Interviewer: How does a nanobody grip a surface where acidic side chains lie among tyrosines and small nonpolar groups? That is the problem posed by this site on a DUF7660 family protein from Flavobacterium.

The target sequence is: MENELYNKQITSREDFVEFLKLLHKYYTSKPEDWENKTLESFLKALSDYAEDIPECYKNTKQYRSPDTADWQVFGDMLRGAIVYE

The starting nanobody is: QVKLEESGGGSVQAGGSLRLSCAASGHISYNYTTGWFRQVPGKEREGVARINRGSNIIWYADSVRDRFTISQDNAKNTVYLQMNSLKLEDTAIYYCTLAGGFSRRKLEENGVWGQGTQVTVSS

Backbone model:
């Protein structure tokens, strides 16, 4: 479940829908793995990580532009918000 | 049950490079973060870099940004800290830590810690 969530390539709306279902299932099955357990803390982490994601992509030598809207970038932001502060 | 084995420390001249390794034994969940801290005797311990296993989120201290690179090889459960352009002020004991979450606080308070490895930079 987590392995599939973290390794899924997200290249379409259909992939993104499947990703969101995995994300929901992860929260319901292992909420203790989430630093950001409330809507308030998750939304704050999401906005903070979205602001910082260009630096994070540079740090991992990611060639994807975070300024081009695509499904993978949105997925990366949501995954990061699980633990980001 | 997770154990950390650090390696790669030593002495080097200013401007030189070293690569630290932190190998974890056991099963490591995707929400876990591996971090490096350093401590100069008589000073407070400071965070250097950390990487979250699942998301690949990376944080660097401003003092090491663009000189140090953290990376991971998840097949080997190993995190690396490549230290380039080393300066005298980088001399410290470097500690590897591992904990759930990404915060410095979680690593310091809940983390598994390595024994520390000395890095000495001389002119």
């Amino acid at each position: 479940m987590e392995n599939e969530l973290y390794n899924k390539q997200i290249t379409s709306r259909e992939d993104f829908v499947e990703f969101l279902k995995l994300l929901h299932k992860y929260y319901t099955s292992k909420p203790e793995d989430w630093e950001n357990k409330t809507l308030e803390s998750f939304l704050k982490a999401l906005s903070d990580y979205a602001e910082d994601i260009p630096e994070c992509y540079k740090n991992t030598k990611q060639y994807r532009s975070p300024d081009t809207a695509d499904w993978q970038v949105f997925g990366d932001m949501l995954r990061g918000a699980i633990v980001y502060e | 049950q997770v154990k950390l084995e650090e390696s790669g420390g030593g002495s080097v001249q200013a401007g030189g490079s070293l690569r630290l390794s932190c190998a974890a034994s056991g099963h490591i969940s995707y929400n876990y973060t591996t971090g490096w801290f350093r401590q100069v005797p008589g000073k407070e311990r400071e965070g250097v870099a950390r990487i979250n296993r699942g998301s690949n989120i990376i944080w660097y201290a401003d003092s090491v940004r663009d000189r140090f690179t953290i990376s991971q090889d998840n097949a080997k459960n190993t995190v690396y800290l490549q230290m380039n352009s080393l300066k005298l002020e980088d001399t410290a004991i470097y500690y590897c830590t591992l904990a759930g979450g990404f915060s410095r606080r979680k690593l310091e308070e809940n983390g598994v810690w390595g024994q520390g490895t000395q890095v000495t930079v001389s002119s």

Designer: Every structure and effect on binding here is a computed estimate, untested by experiment. Numbering is sequential along each chain, with no antibody scheme. At the start, CDR1 meets the target's first helix and Asp33, CDR2 reaches Tyr49, Asn59 and Tyr84, and CDR3 lies against Glu35 and Val83 through Glu85. Mutations are always in the nanobody, and each variant is compared with the reference, the best design so far.

Interviewer: Take Y30Q with K106R. In CDR1, Tyr30 rests on the target's Glu2, Asn3 and Tyr6 and hydrogen-bonds to Asn3. In CDR3, Lys106 forms a salt bridge with the target's Glu35. What happens?

Designer: The variant underperforms badly in silico. It has no reliable modeled pose, so I cannot describe new contacts or say which mutation is responsible.

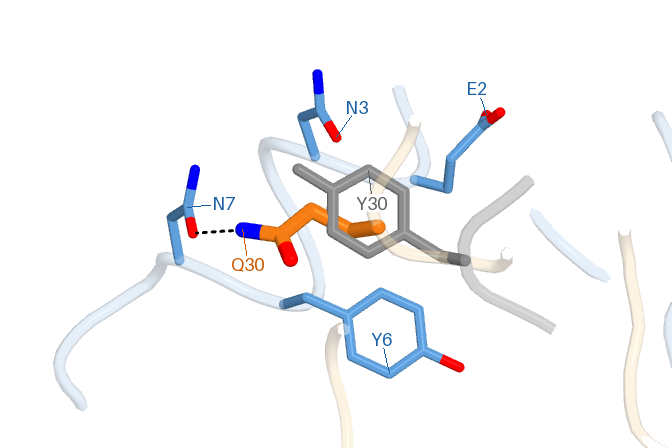
Y30Q near the target's Glu2, Asn3 and Tyr6, with the old side chain gray, the new one orange and target residues blue. Throughout, dashed lines are the polar contacts of just the one model drawn; the text goes by what most predictions agree on, which may be fewer bonds.

Interviewer: What about Y30W at that same helix, plus I57L? Ile57, in CDR2, sits against the target's Tyr49, Gly80 and Tyr84.

Designer: Predicted binding is weaker. Both replacements keep the same partners, but the binder's Phe102 loses contact with the target's Tyr84. The altered shapes may disturb neighboring packing.

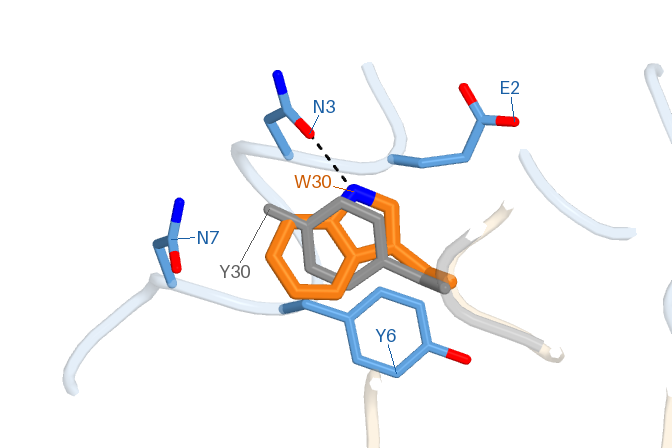
Y30W beside the target's Glu2, Asn3 and Tyr6.

Interviewer: Consider N31T with G100R. Asn31, in CDR1, touches the target's Asp33 and hydrogen-bonds to its backbone, while Gly100, in CDR3, only grazes Glu35.

Designer: This pair outperforms the start in silico and becomes the reference. Thr31 keeps the backbone bond and adds packing against the target's Tyr26 and Val83, plausibly through its methyl group. Arg100 lies along the target's Glu32 and Asp33, bonding to the backbone of the former and forming a salt bridge with the latter. Either mutation could supply the gain.

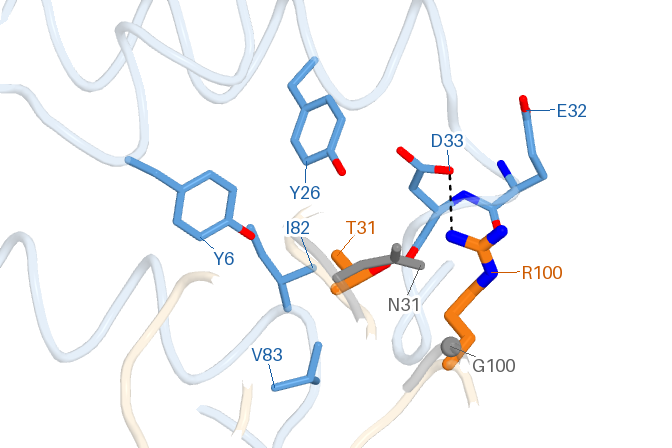
N31T and G100R with the target's Tyr26, Glu32, Asp33 and Val83.

Interviewer: Then R100L puts a nonpolar side chain in place of the arginine contacting Glu32 and Asp33. How does that fare?

Designer: Predicted binding is stronger, and Leu100 joins Thr31 in the reference. The salt bridge and hydrogen bond are gone, and leucine nestles against the target's Asp33 and Glu35. Exposed salt bridges often gain little over contact with water, so covering the carbon portions of these acidic residues may be worth more.

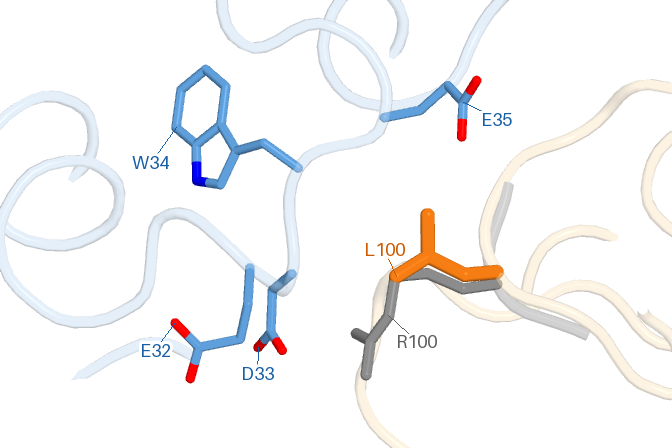
R100L among the target's Glu32, Asp33, Trp34 and Glu35.

Interviewer: And F102N? Phe102, in CDR3, lies on the target's Val83 and Tyr84, with a hydrogen bond between its backbone and that of Val83.

Designer: It underperforms in silico. Asn102 still touches Val83 but loses Tyr84 and the backbone bond, and the binder's Leu100 slips off Glu35. A small polar amide is probably a poor substitute for a ring on this nonpolar patch.

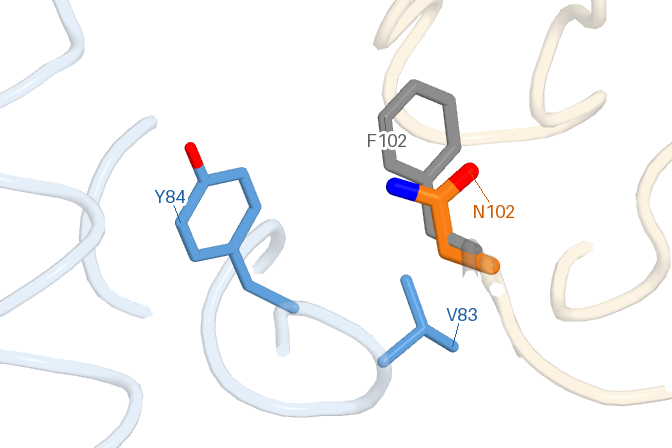
F102N against the target's Val83 and Tyr84.

Interviewer: Suppose F102L changes that ring, alongside S55D. Ser55, in CDR2, just brushes the target's Tyr6, Gly80 and Val83.

Designer: Predicted binding is much weaker, and the modeled placement is uncertain. A carboxylate beside nonpolar groups could be costly, as could losing the ring, but the two cannot be separated.

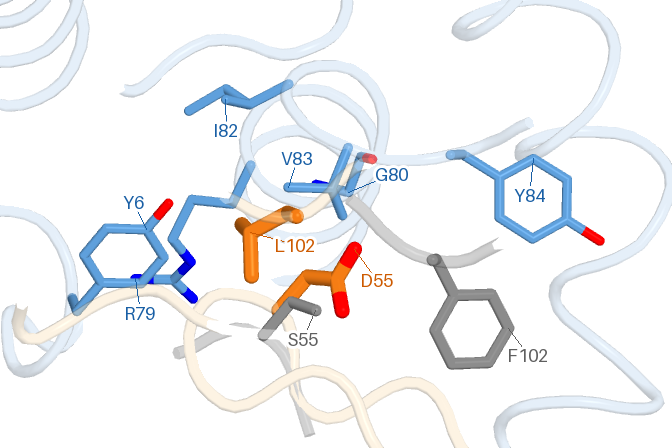
F102L and S55D, overlaid on the earlier design's pose, near the target's Tyr6, Gly80, Val83 and Tyr84.

Interviewer: How about F102Y, again by Val83 and Tyr84, with I58Q? Ile58, in CDR2, leans on the target's Asn59 and Thr60 and bonds to Asn59 through its own backbone.

Designer: The result is weaker predicted binding. Gln58 keeps isoleucine's contacts and Tyr102 covers the same patch, but the backbone bond to Val83 disappears, as does the Leu100 contact with Glu35. CDR3 may sit less well, though either mutation could be the cause.

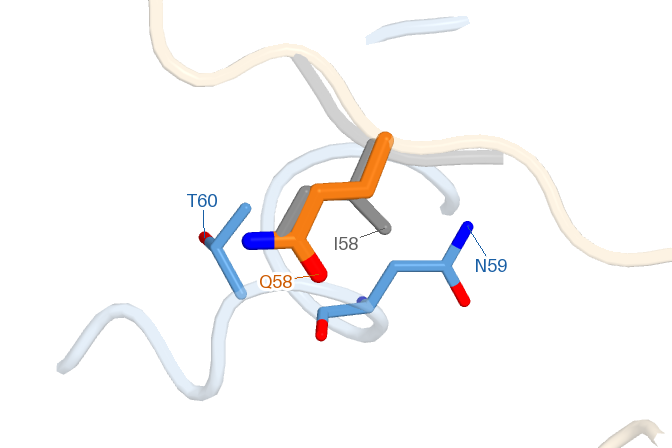
I58Q next to the target's Asn59 and Thr60.

Interviewer: Now pair Y30W, facing Glu2, Asn3 and Tyr6, with G101K. Gly101, in CDR3, makes only glancing contact with the target's Glu35 and Val83.

Designer: That underperforms by a wide margin in silico. Trp30 keeps its partners, and Lys101 forms salt bridges with the target's Glu35 and Glu85. The binder also gains contacts elsewhere, including a bridge from Arg104 to the target's Asp52. However, Phe102 stops packing against Val83 and Lys106 loses its bridge to Glu35. I infer that the new charge pairs come at the expense of the loop's fit.

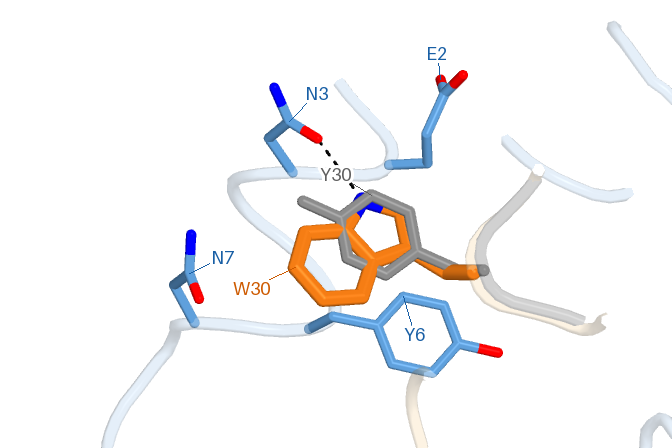
Y30W with the target's Glu2, Asn3, Tyr6 and Asn7.

Interviewer: What of S29D with Y30D? Ser29 skims the target's Asp33, and Tyr30 has its packing and hydrogen bond on the first helix.

Designer: Predicted binding is far weaker, with no dependable pose. Adjacent aspartates might be repelled by the target's Glu2 and Asp33, but that is conjecture.

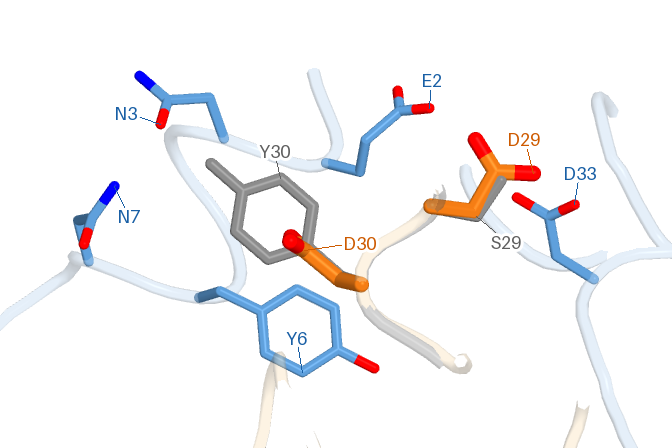
Y30D and S29D, superimposed on the earlier design's pose, near the target's Glu2, Asn3, Tyr6 and Asp33.

Interviewer: Take I58Q with F102V, changing the residues that cover the target's Asn59 and Thr60 and its Val83 and Tyr84.

Designer: In silico, it underperforms heavily. Gln58 hardly reaches its partners, and Val102 touches Val83 and Glu85, losing Tyr84 and the backbone bond. The binder's Trp59 picks up Tyr84, but framework residues Tyr60 and Arg65 let go of the target's Asn59, and Arg65 also loses its salt bridge to Glu55. This suggests that the whole nanobody shifts.

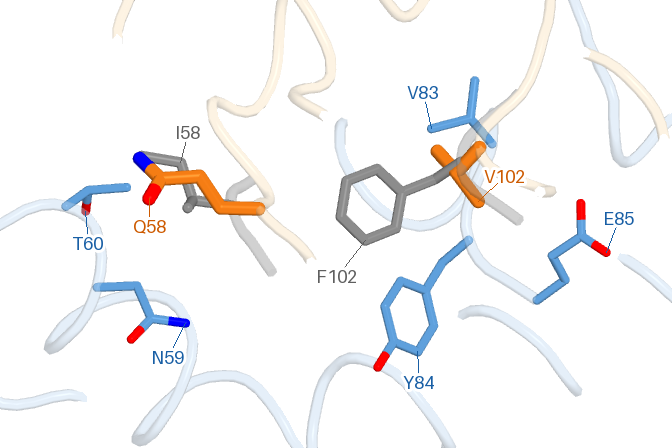
F102V and I58Q with the target's Asn59, Thr60, Val83, Tyr84 and Glu85.

Interviewer: And Y30N with K106T? Tyr30 covers Glu2, Asn3 and Tyr6, while Lys106 pairs with Glu35.

Designer: Much weaker binding is predicted. Asn30 hydrogen-bonds to the target's Glu2 and Asn3 and still touches Tyr6, whereas Thr106 makes only faint contact with Glu35 and Glu85. The missing salt bridge is a plausible cause, though it is not isolated.

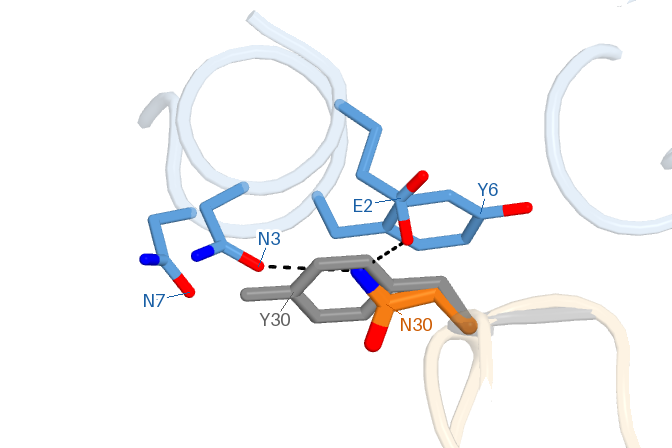
Y30N facing the target's Glu2, Asn3 and Tyr6.

Interviewer: How does I57T with G101N compare? Ile57 fits against the target's Tyr49, Gly80 and Tyr84, and Gly101 grazes Glu35 and Val83.

Designer: It greatly underperforms the reference in silico, and no pose can be trusted. Threonine offers less nonpolar surface to the tyrosines, and asparagine may crowd a place suited to glycine. Both explanations are tentative.

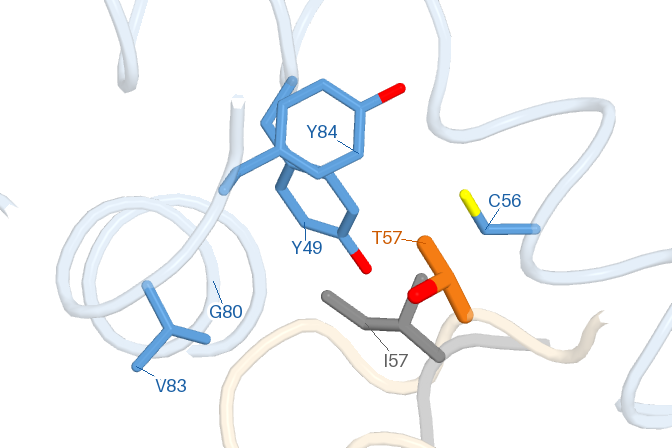
I57T amid the target's Tyr49, Gly80 and Tyr84.

Interviewer: Consider T31L with I58Y. Thr31 touches the target's Tyr26, Asp33 and Val83 and bonds to the Asp33 backbone. Ile58 rests on Asn59 and Thr60.

Designer: Here predicted binding is far weaker, and the complex has no well-defined arrangement. Leucine cannot make a side-chain hydrogen bond, and both replacements are bulkier, so lost bonding or crowding could be involved.

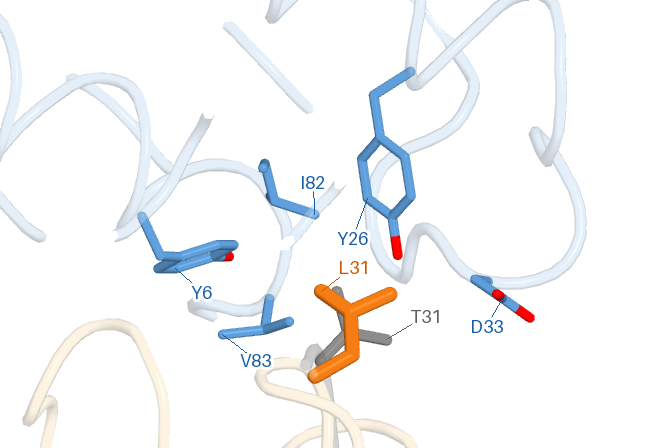
T31L near the target's Tyr26, Asp33 and Val83.

Interviewer: What if Y30L and F102V replace the rings on the first helix and on Val83 and Tyr84?

Designer: The variant underperforms in silico. Both new side chains keep the packing partners, but the hydrogen bonds to the target's Asn3 and Val83 backbone are lost, and Leu100 leaves Glu35. As with the other modeled replacements of Phe102, a poorer CDR3 fit may contribute.

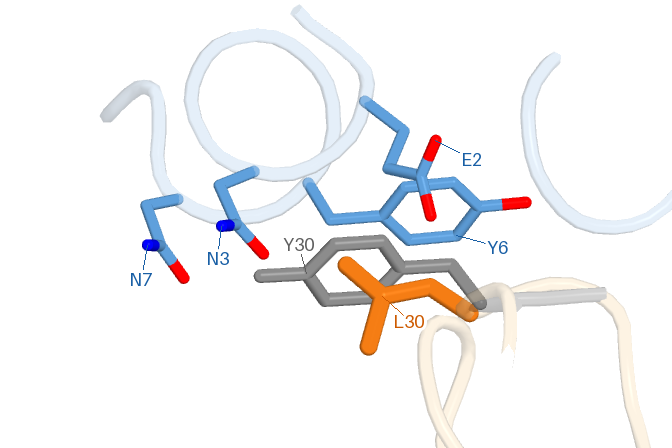
Y30L alongside the target's Glu2, Asn3 and Tyr6.

Interviewer: What does Y30E do alone, replacing the tyrosine that touches Glu2, Asn3 and Tyr6?

Designer: Predicted binding is essentially unchanged, and the reference keeps tyrosine. Glu30 lies against the target's Glu2 and Tyr6 without contacting Asn3. So neither the ring nor its hydrogen bond appears essential, and even a negative charge is tolerated. The earlier losses involving this position may owe much to their accompanying mutations.

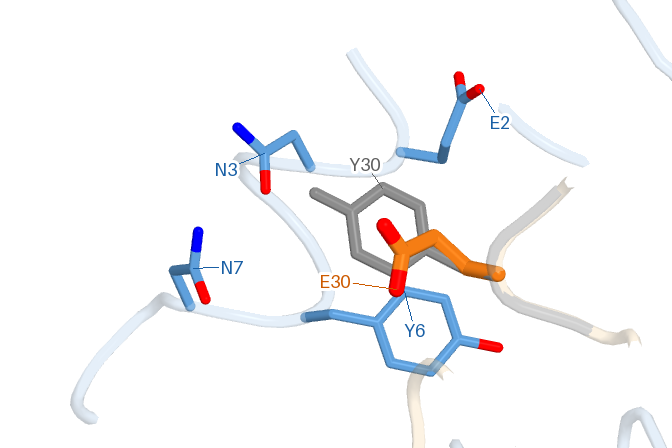
Y30E by the target's Glu2, Asn3 and Tyr6.

Interviewer: Take N56G with L100G. Asn56, in CDR2, scarcely meets the target's Thr60, and Leu100 covers Asp33 and Glu35.

Designer: Binding is predicted to be much weaker. Both glycines make only marginal contact. The binder's Ser103 gains a backbone bond to the target's Glu85, but Thr31 loses its bond to Asp33, and Ile58 loses its bond to Asn59 and its contact with Thr60. Lost packing and looser loops could both matter.

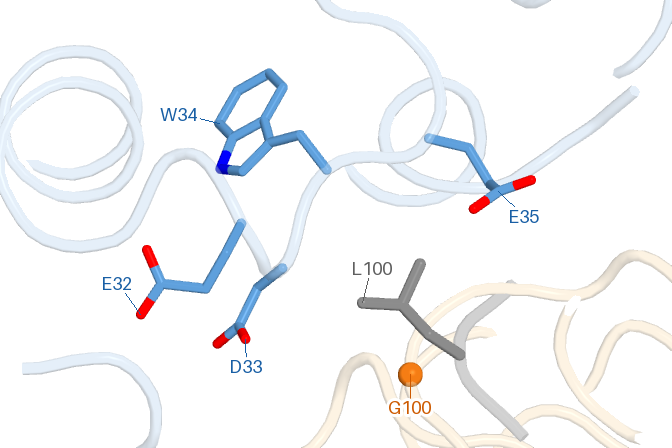
L100G with the target's Glu32, Asp33, Trp34 and Glu35.

Interviewer: And W59Q? The binder's Trp59, in CDR2, lightly brushes the target's Asn59.

Designer: It performs about equally in silico and is not carried forward. Gln59 grazes the target's Glu55 and Asn59, consistent with a peripheral position. Leu100 loses Glu35 here too, so that contact alone is unlikely to explain the other declines.

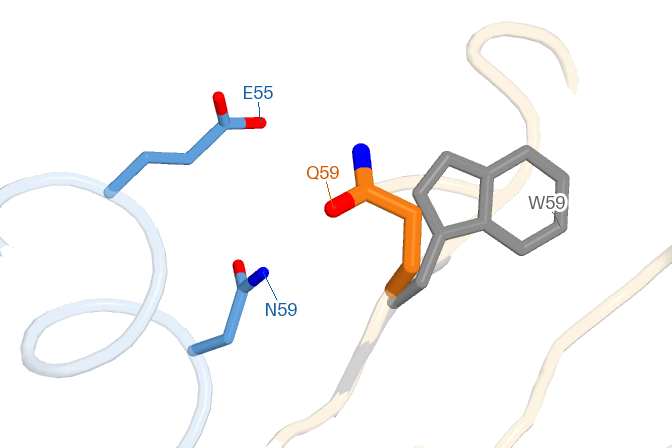
W59Q near the target's Glu55 and Asn59.

Interviewer: What about N56G by itself, given asparagine's slight contact with the target's Thr60?

Designer: Predicted binding is weaker. Gly56 still grazes Thr60, so the contacts do not explain it; extra flexibility in CDR2 is one possibility. The loss is smaller than with L100G added, which supports a role for the leucine.

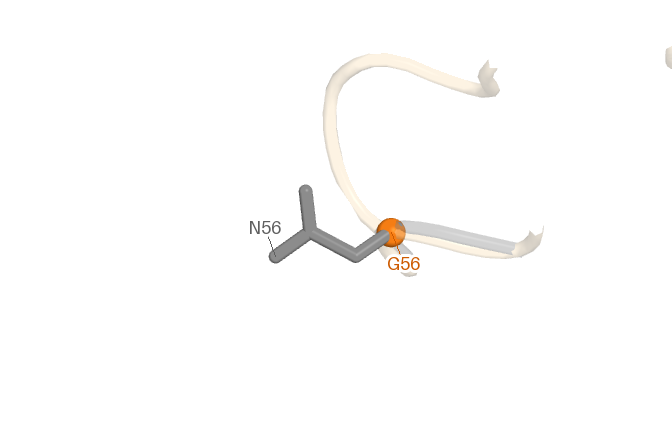
N56G, with no target residue close enough to be drawn.

Interviewer: How about N52Y with I57L? Asn52, in CDR2, just reaches the target's Val83, and Ile57 sits against Tyr49, Gly80 and Tyr84.

Designer: This underperforms sharply in silico. Tyr52 hydrogen-bonds to the target's Tyr6 and rests on it and Val83, while Leu57 trades Gly80 for Cys56. The binder's Asn56 gains contacts with the target's Tyr49, Tyr57 and Gln62, and Leu100 loses Glu35. The added contacts do not account for the decline, but they suggest a rearranged, possibly strained CDR2.

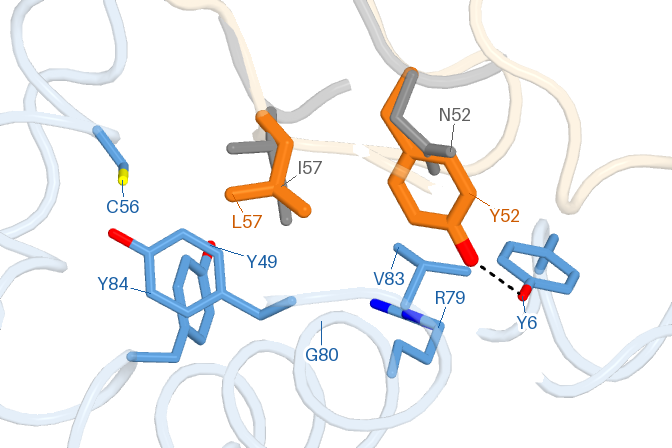
I57L and N52Y among the target's Tyr6, Tyr49, Cys56, Gly80, Val83 and Tyr84.

Interviewer: Which design comes out best overall?

Designer: The one carrying N31T and G100L, the latter reached by way of arginine. Its predicted binding is far stronger than the start's, and its interface is modeled with confidence.

Its sequence is: QVKLEESGGGSVQAGGSLRLSCAASGHISYTYTTGWFRQVPGKEREGVARINRGSNIIWYADSVRDRFTISQDNAKNTVYLQMNSLKLEDTAIYYCTLALGFSRRKLEENGVWGQGTQVTVSS

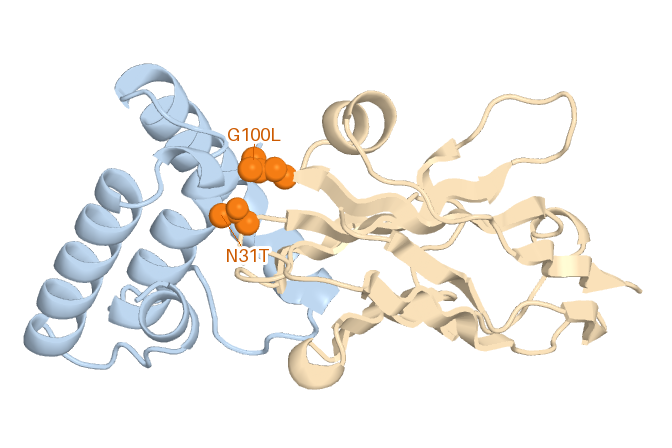
The final complex, with the target pale blue, the binder pale orange and side chains that differ from the start as orange spheres.

Interviewer: So what does this target want from a binder?

Designer: The predictions favor well-fitted nonpolar packing supported by hydrogen bonds involving the backbone. On the binder, that means a compact residue like Thr31, which bonds to the target's Asp33 backbone while touching Tyr26 and Val83, with Leu100 against Asp33 and Glu35 and Phe102 over Val83 and Tyr84. They also favor keeping Ile57 against the target's Tyr49, Gly80 and Tyr84, Ile58 against Asn59 and Thr60, and Lys106 paired with Glu35, though these were changed only in pairs. Framework residues Tyr60 and Arg65 add contacts with the target's Asn59, and Arg65 bridges to Glu55. Binder positions 30 and 59 allow some freedom.

The predictions disfavor glycine at binder positions 56 and 100 and replacement of Phe102. Paired mutations also suggest caution about enlarging Gly101 or Asn52. Acidic target residues do not automatically call for more positive charge: at position 100, the models prefer a leucine that fits to an arginine that forms a salt bridge.